# Shaping a nanobody against PqqD

The target is coenzyme PQQ synthesis protein D (PqqD) from Clostridium. The binding site combines strands with a neighbouring helical surface.

Target sequence: METSKKISLETVIIQKTGLDTTNMDGEIVMMDIDRGKYYCFNEVGSRIWELIERKFSVRELIKVLLNEFEVDEKTCEDSVLIFLNRIYNEELISVV

Starting nanobody: EVQLVESGGGLVQAGGSLRLSCVASGIISNENILAWYRQPPGNERDWVATIADGLRYYADSVKGRFTVSRDNAKNTLYLQMNSLEPEDTATYYCWDENRDIWGQGTLVTVSS

Computed backbone of the complex, before any changes:
């Protein structure tokens, strides 16, 4: 069983359920009591989190972000993949 | 080849504050995943905080008291430590996950 998969452009992802979140000044703050961790997302990370409340392919997610933020496609793609792989490794999202 | 050097440790009374710095000899960008760990005397090295692109996260034991940040132009990682408690006494290490390199540590002693 593999526990550390890479997220790619074709991957479909969704939030894991049961996580406590709060919005503080436009940034999502999340507590994982069972693992003893406290997460703070920046503005873009918070928007990504909101979008993946429902199933989303990474490619489609990037299209939405390119329309919402002033960023070039290469930079957006790189940043999104890094962020998603990190939160996947932190067990905050599931691959569908 | 890249080295990390921590500084800013010292002796502080409970309730006090310190800011630790970790300077890298190479380029640090948002693609780097950087962390602080600490090793209390006679104990194992424990994770404290991590900063990555879009995300900062912390051990529950330092929630609300510590803030991790970075200045990529200076190749420096910071840990702002407020409301220090004697249990925070430890050698603090920075870690670059991408390169798998550690600093040599800086000692923080919090007296009651």
């Amino acid at each position: 069983m593999e526990t550390s998969k890479k997220i790619s452009l074709e991957t479909v992802i969704i939030q894991k359920t049961g996580l406590d979140t709060t919005n503080m000044d436009g940034e999502i703050v999340m507590m994982d009591i069972d693992r003893g961790k406290y997460y703070c997302f920046n503005e873009v990370g918070s928007r990504i989190w909101e979008l993946i409340e429902r199933k989303f392919s990474v490619r489609e997610l990037i299209k939405v972000l390119l329309n919402e933020f002033e960023v070039d496609e290469k930079t957006c793609e790189d940043s999104v993949l890094i962020f998603l792989n990190r939160i996947y490794n932190e067990e905050l999202i599931s691959v569908v | 080849e890249v080295q990390l050097v921590e500084s800013g440790g010292g002796l502080v009374q409970a309730g006090g504050s310190l800011r630790l710095s970790c300077v890298a000899s190479g380029i640090i960008s948002n693609e780097n995943i950087l962390a602080w760990y600490r090793q209390p005397p006679g104990n194992e090295r424990d994770w404290v905080a991590t900063i990555a692109d879009g995300l900062r996260y912390y051990a529950d034991s330092v929630k609300g008291r510590f803030t991790v940040s970075r200045d990529n132009a200076k190749n420096t990682l910071y840990l702002q430590m407020n409301s220090l408690e004697p249990e925070d006494t430890a050698t603090y290490y920075c870690w670059d996950e991408n390169r798998d390199i550690w600093g040599q540590g800086t000692l923080v002693t919090v007296s009651s």

The structures and outcomes here are all computed, with no affinity measurements behind them. Residues are numbered sequentially along each chain, not by an antibody scheme. Every mutation is in the binder, and each mutant is built from and compared with the incumbent, the best design so far.

## CDR3 and CDR1 beside the helical surface

Does Glu97 to Ala, in CDR3, strengthen the binder's predicted hold on the target? No, binding is predicted to get far weaker. Glu97 forms a salt bridge with the target's Arg86. Alanine has neither the charge nor the reach for this, and the mutant cannot be placed reliably on the target.

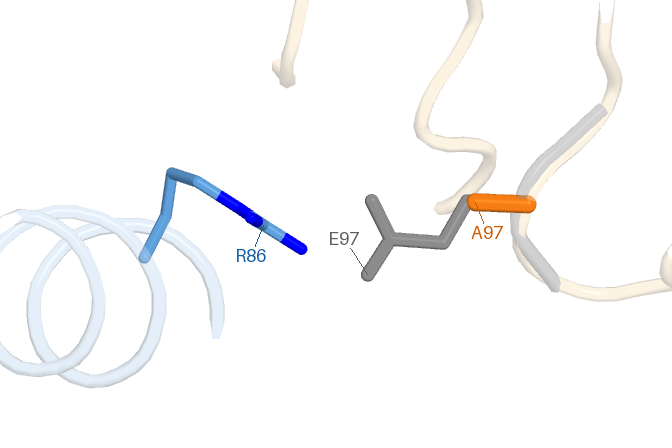
Glu97 to Ala, laid onto the incumbent's pose near target Arg86, with the old side chain gray, the new one orange and target residues blue. Here and below, any dashes link polar atoms that lie close in one sampled model; the description keeps to bonds found in a majority of the models.

How would predicted binding shift if CDR1 took on Ile33 to Val? It would probably not shift. Both side chains rest against the target's Arg86, so isoleucine's extra carbon seems dispensable here. The incumbent keeps Ile33.

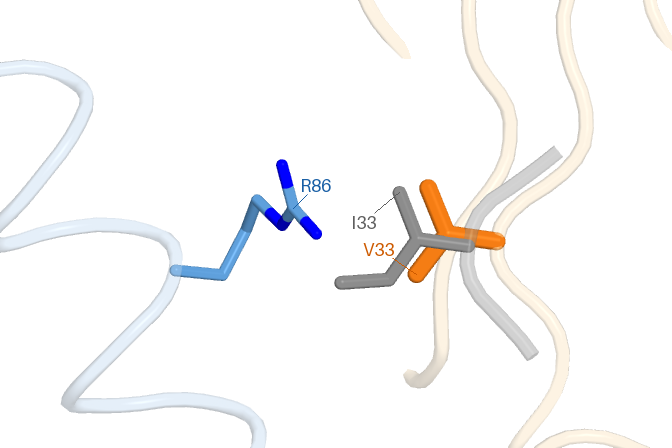
Ile33 to Val, with target Arg86.

Is Glu31 to Phe, also in CDR1, harmful or helpful to the modelled complex? Very harmful. Glu31 touches the target's Ile82 but lies near the like-charged Asp78, so a hydrophobic replacement looks reasonable. Yet no dependable binding arrangement emerges, perhaps because the ring is too bulky.

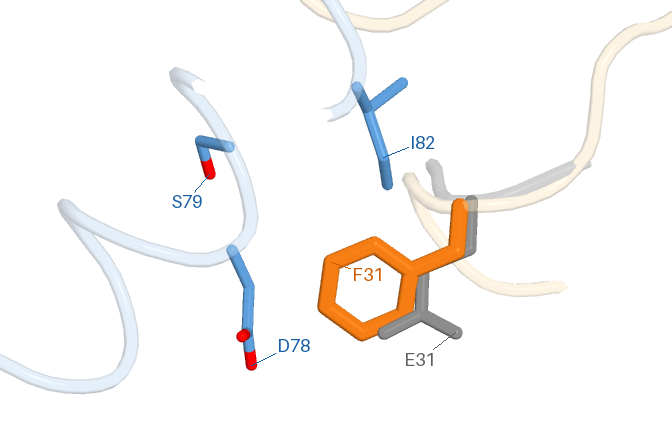
Glu31 to Phe, with target Asp78, Ser79 and Ile82.

Does Glu97 to Asp tighten the binder's grip? No, computed binding falls sharply, and the binder's position becomes uncertain. Aspartate keeps the negative charge but is one carbon shorter, which may leave it unable to bridge properly to the target's Arg86.

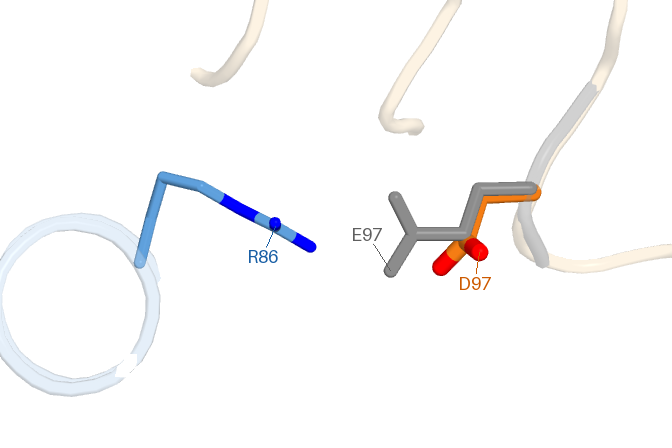
Glu97 to Asp, laid onto the incumbent's pose near target Arg86.

What would Glu97 to Met do to predicted binding? It would likely weaken it greatly, again leaving no trustworthy pose. Methionine offers length without charge, where aspartate offers charge without length. Pairing with the target's Arg86 appears to need both, and Glu97 stays.

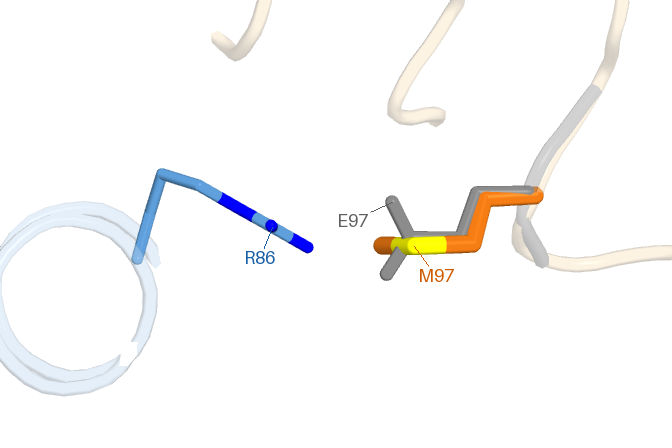
Glu97 to Met, laid onto the incumbent's pose near target Arg86.

## Along the CDR2 strand and its surroundings

Is Arg56 to Phe, in CDR2, harmful or helpful? Harmful, the prediction says. Arg56 makes a backbone-to-backbone hydrogen bond with the target's Cys40. Phenylalanine keeps that bond and also leans against Cys40, so the contacts do not explain the loss.

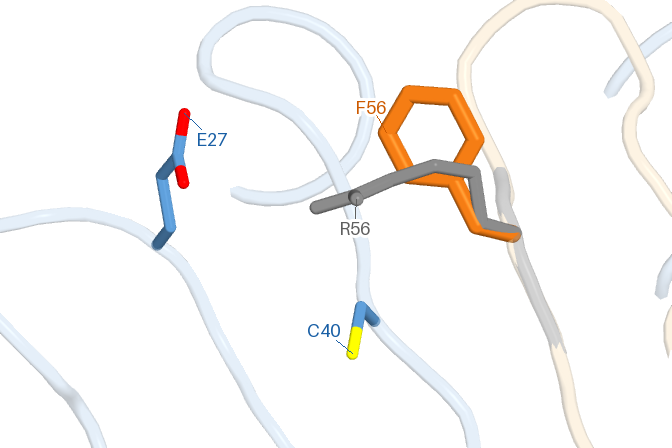
Arg56 to Phe, with target Glu27 and Cys40.

Does Glu31 to Ile, back in CDR1, strengthen the hold? No, predicted binding stays roughly where it was. Isoleucine preserves the contact with the target's Ile82 and removes the like charge beside Asp78. That repulsion seems to cost little, and isoleucine apparently fits where phenylalanine does not. The incumbent keeps Glu31.

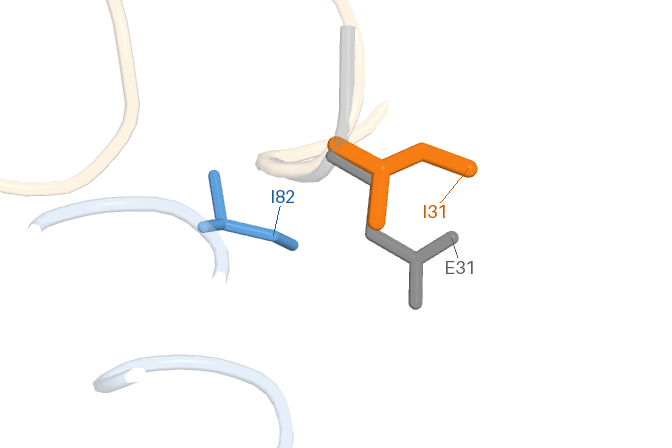
Glu31 to Ile, with target Ile82.

How would modelled binding respond to Arg56 to Val? It would likely weaken a great deal. Valine could in principle make the same backbone bond to the target's Cys40, but the mutant finds no convincing placement. As with phenylalanine, losing arginine's charge or flexible reach may be the cause.

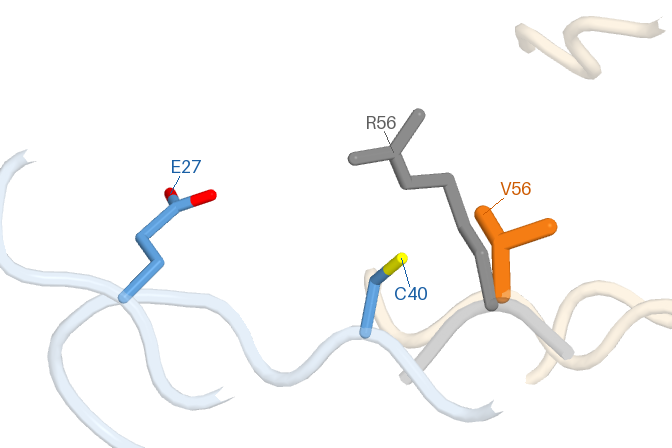
Arg56 to Val, laid onto the incumbent's pose near target Glu27 and Cys40.

Does Tyr57 to Phe, in CDR2, harm or help the complex? It is predicted to do severe harm. Tyr57 nestles against the target's Tyr39, Arg86 and Glu90, and hydrogen-bonds to Glu90. Removing just the hydroxyl leaves the pose in doubt, suggesting that this bond helps anchor the binder.

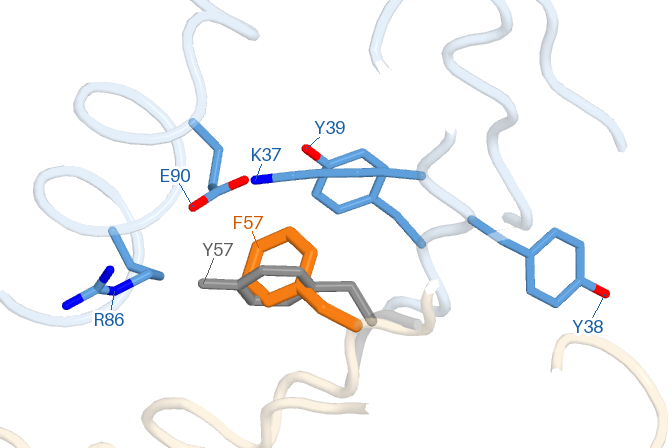
Tyr57 to Phe, laid onto the incumbent's pose near target Lys37, Tyr38, Tyr39, Arg86 and Glu90.

Does Ala59 to His, in CDR2, strengthen the binder's hold? Yes, it strengthens predicted binding. Alanine and histidine both only graze the target's Gly36, so the contacts offer no reason for the gain. The His59 mutant becomes the incumbent.

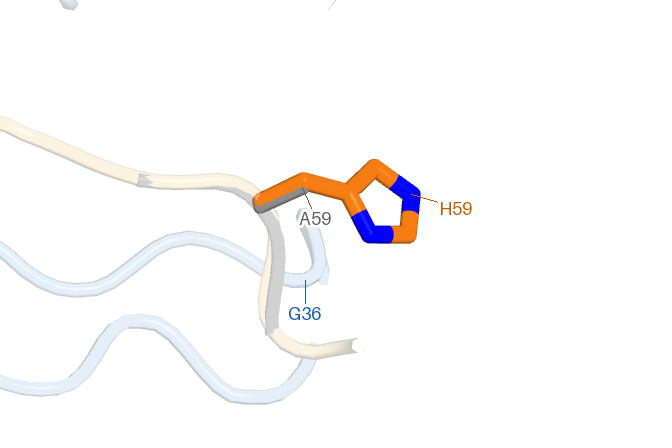
Ala59 to His, with target Gly36.

How would binding shift if CDR2 took on Asp53 to Ser together with Tyr58 to Glu? It would be expected to weaken greatly. Asp53 hydrogen-bonds to the target's Ser79, while Ser53 bonds to that residue's backbone and touches Ile82. Glu58 keeps tyrosine's backbone bond to the target's Tyr38. The binder's Ile33 and Arg56 also gain contact with the target's Ile82 and Cys40, respectively. These contacts do not account for the drop, and neither mutation can be blamed alone.

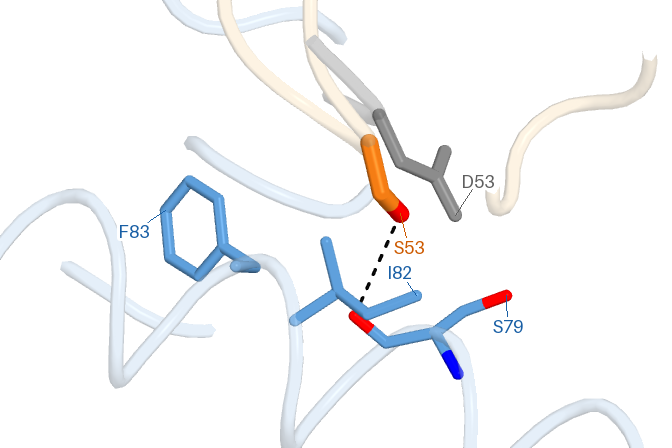
Asp53 to Ser, with target Ser79, Ile82 and Phe83.

Is Arg56 to Thr harmful or helpful to the computed complex? Strongly harmful. Arginine's backbone pairs with the target's Cys40, whereas the threonine mutant has no reliable pose. A small polar side chain thus fares as poorly as valine. Arginine's length or charge probably matters, though no specific contact shows how.

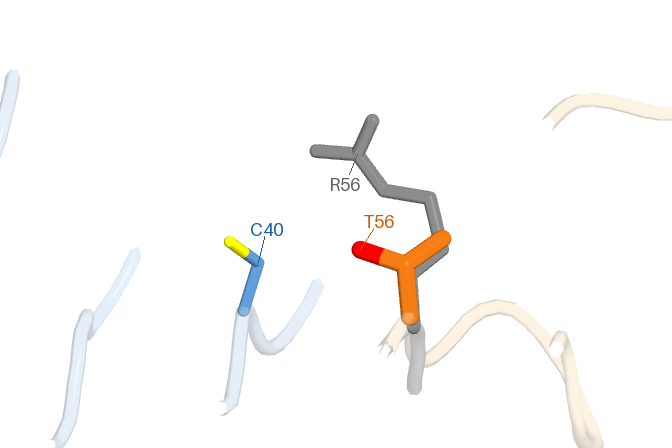
Arg56 to Thr, laid onto the incumbent's pose near target Cys40.

## Where CDR2 and CDR1 meet the helices

Do Ser29 to Thr in CDR1 and Gly54 to Phe in CDR2 together strengthen the hold? Yes, binding is predicted to improve. Position 29 makes no lasting target contact before or after. Phe54 keeps glycine's backbone bond to the target's Asn42 and settles its ring among Asn42, Val44, Gly45, Ile48, Ser79 and Phe83. Filling this largely hydrophobic pocket is a plausible explanation, although no mutant separates the two changes. Both enter the incumbent.

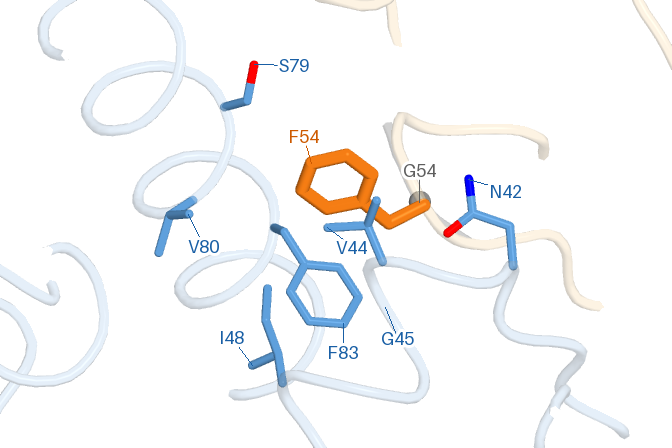
Gly54 to Phe, with target Asn42, Val44, Gly45, Ile48, Ser79, Val80 and Phe83.

How would predicted binding shift if this incumbent took on Tyr57 to Phe? It would likely weaken, though less drastically than before. Tyr57 now hydrogen-bonds to the target's Arg86 as well as Glu90. Phenylalanine still lies against both and against Tyr39, but loses the hydrogen bonds, which points to the hydroxyl as the missing piece.

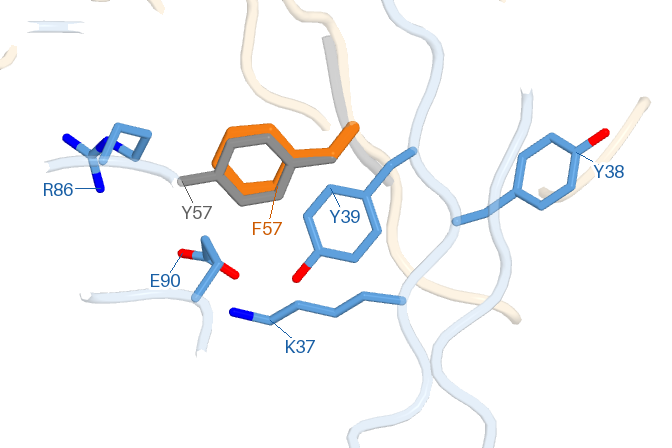
Tyr57 to Phe, with target Lys37, Tyr38, Tyr39, Arg86 and Glu90.

Is Glu31 to Ser, combined with Tyr57 to Phe, harmful or helpful? Harmful, by prediction. Serine removes the like charge near the target's Asp78 but only brushes Ile82. Phe57 again keeps its ring contacts without the hydrogen bonds, while the binder's Tyr58 gains side contact with the target's Tyr38. Phe57 alone already loses ground, so serine offers no rescue and its own effect is unclear.

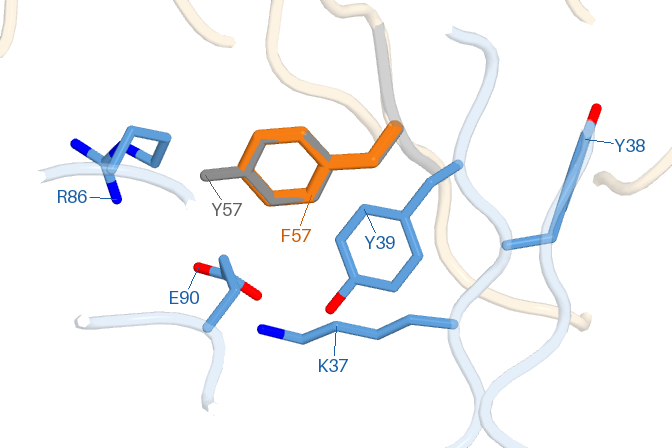
Tyr57 to Phe in the double mutant, with target Lys37, Tyr38, Tyr39, Arg86 and Glu90.

Does Asp53 to Pro strengthen how the binder holds the target? Yes, it strengthens modelled binding. Proline gives up the hydrogen bond to the target's Ser79 and instead fits against Ser79 and Ile82, while the binder's Ile33 also reaches Ile82. Nonpolar contact may suit this helical face better than a charge, and proline may stiffen the loop beside Phe54. Pro53 is carried forward.

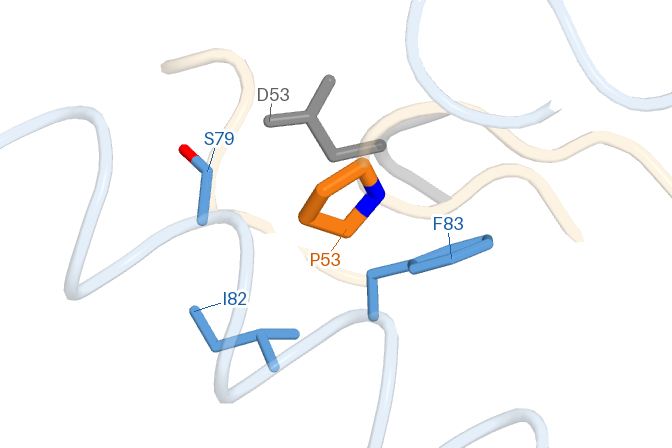
Asp53 to Pro, with target Ser79, Ile82 and Phe83.

## The interface as a whole

The best design carries Ser29 to Thr, Asp53 to Pro, Gly54 to Phe and Ala59 to His. It is predicted to bind far better than the starting nanobody, with a confidently modelled interface.

Final sequence: EVQLVESGGGLVQAGGSLRLSCVASGIITNENILAWYRQPPGNERDWVATIAPFLRYYHDSVKGRFTVSRDNAKNTLYLQMNSLEPEDTATYYCWDENRDIWGQGTLVTVSS

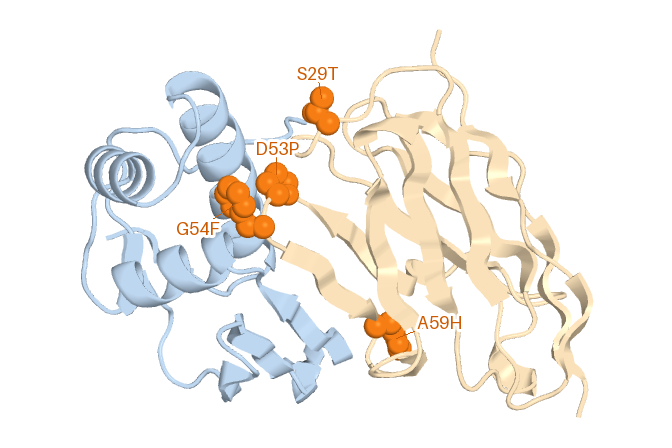
The final complex, with the target pale blue, the binder pale orange and side chains that differ from the start as orange spheres.

The predictions favor a binder whose backbone at 54, 56, 58 and 60 pairs with the target's Asn42, Cys40, Tyr38 and Gly36. Against the helices, they favor proline at 53 and phenylalanine at 54, the latter tested only alongside Thr29. The binder's Leu55, never varied, adds hydrophobic contact with the target's Tyr39, Phe41 and Phe83.

The target's Arg86 and Glu90 call for precise polar partners: glutamate at binder position 97 for the salt bridge, and tyrosine with its hydroxyl at 57. Arginine at 56 and histidine at 59 are also preferred, for reasons the contacts leave open. Position 33 accepts isoleucine or valine, and position 31 glutamate or isoleucine.

The predictions argue against shortening or neutralizing Glu97, putting phenylalanine at 31 or 57, replacing Arg56 with phenylalanine, valine or threonine, and combining Ser53 with Glu58.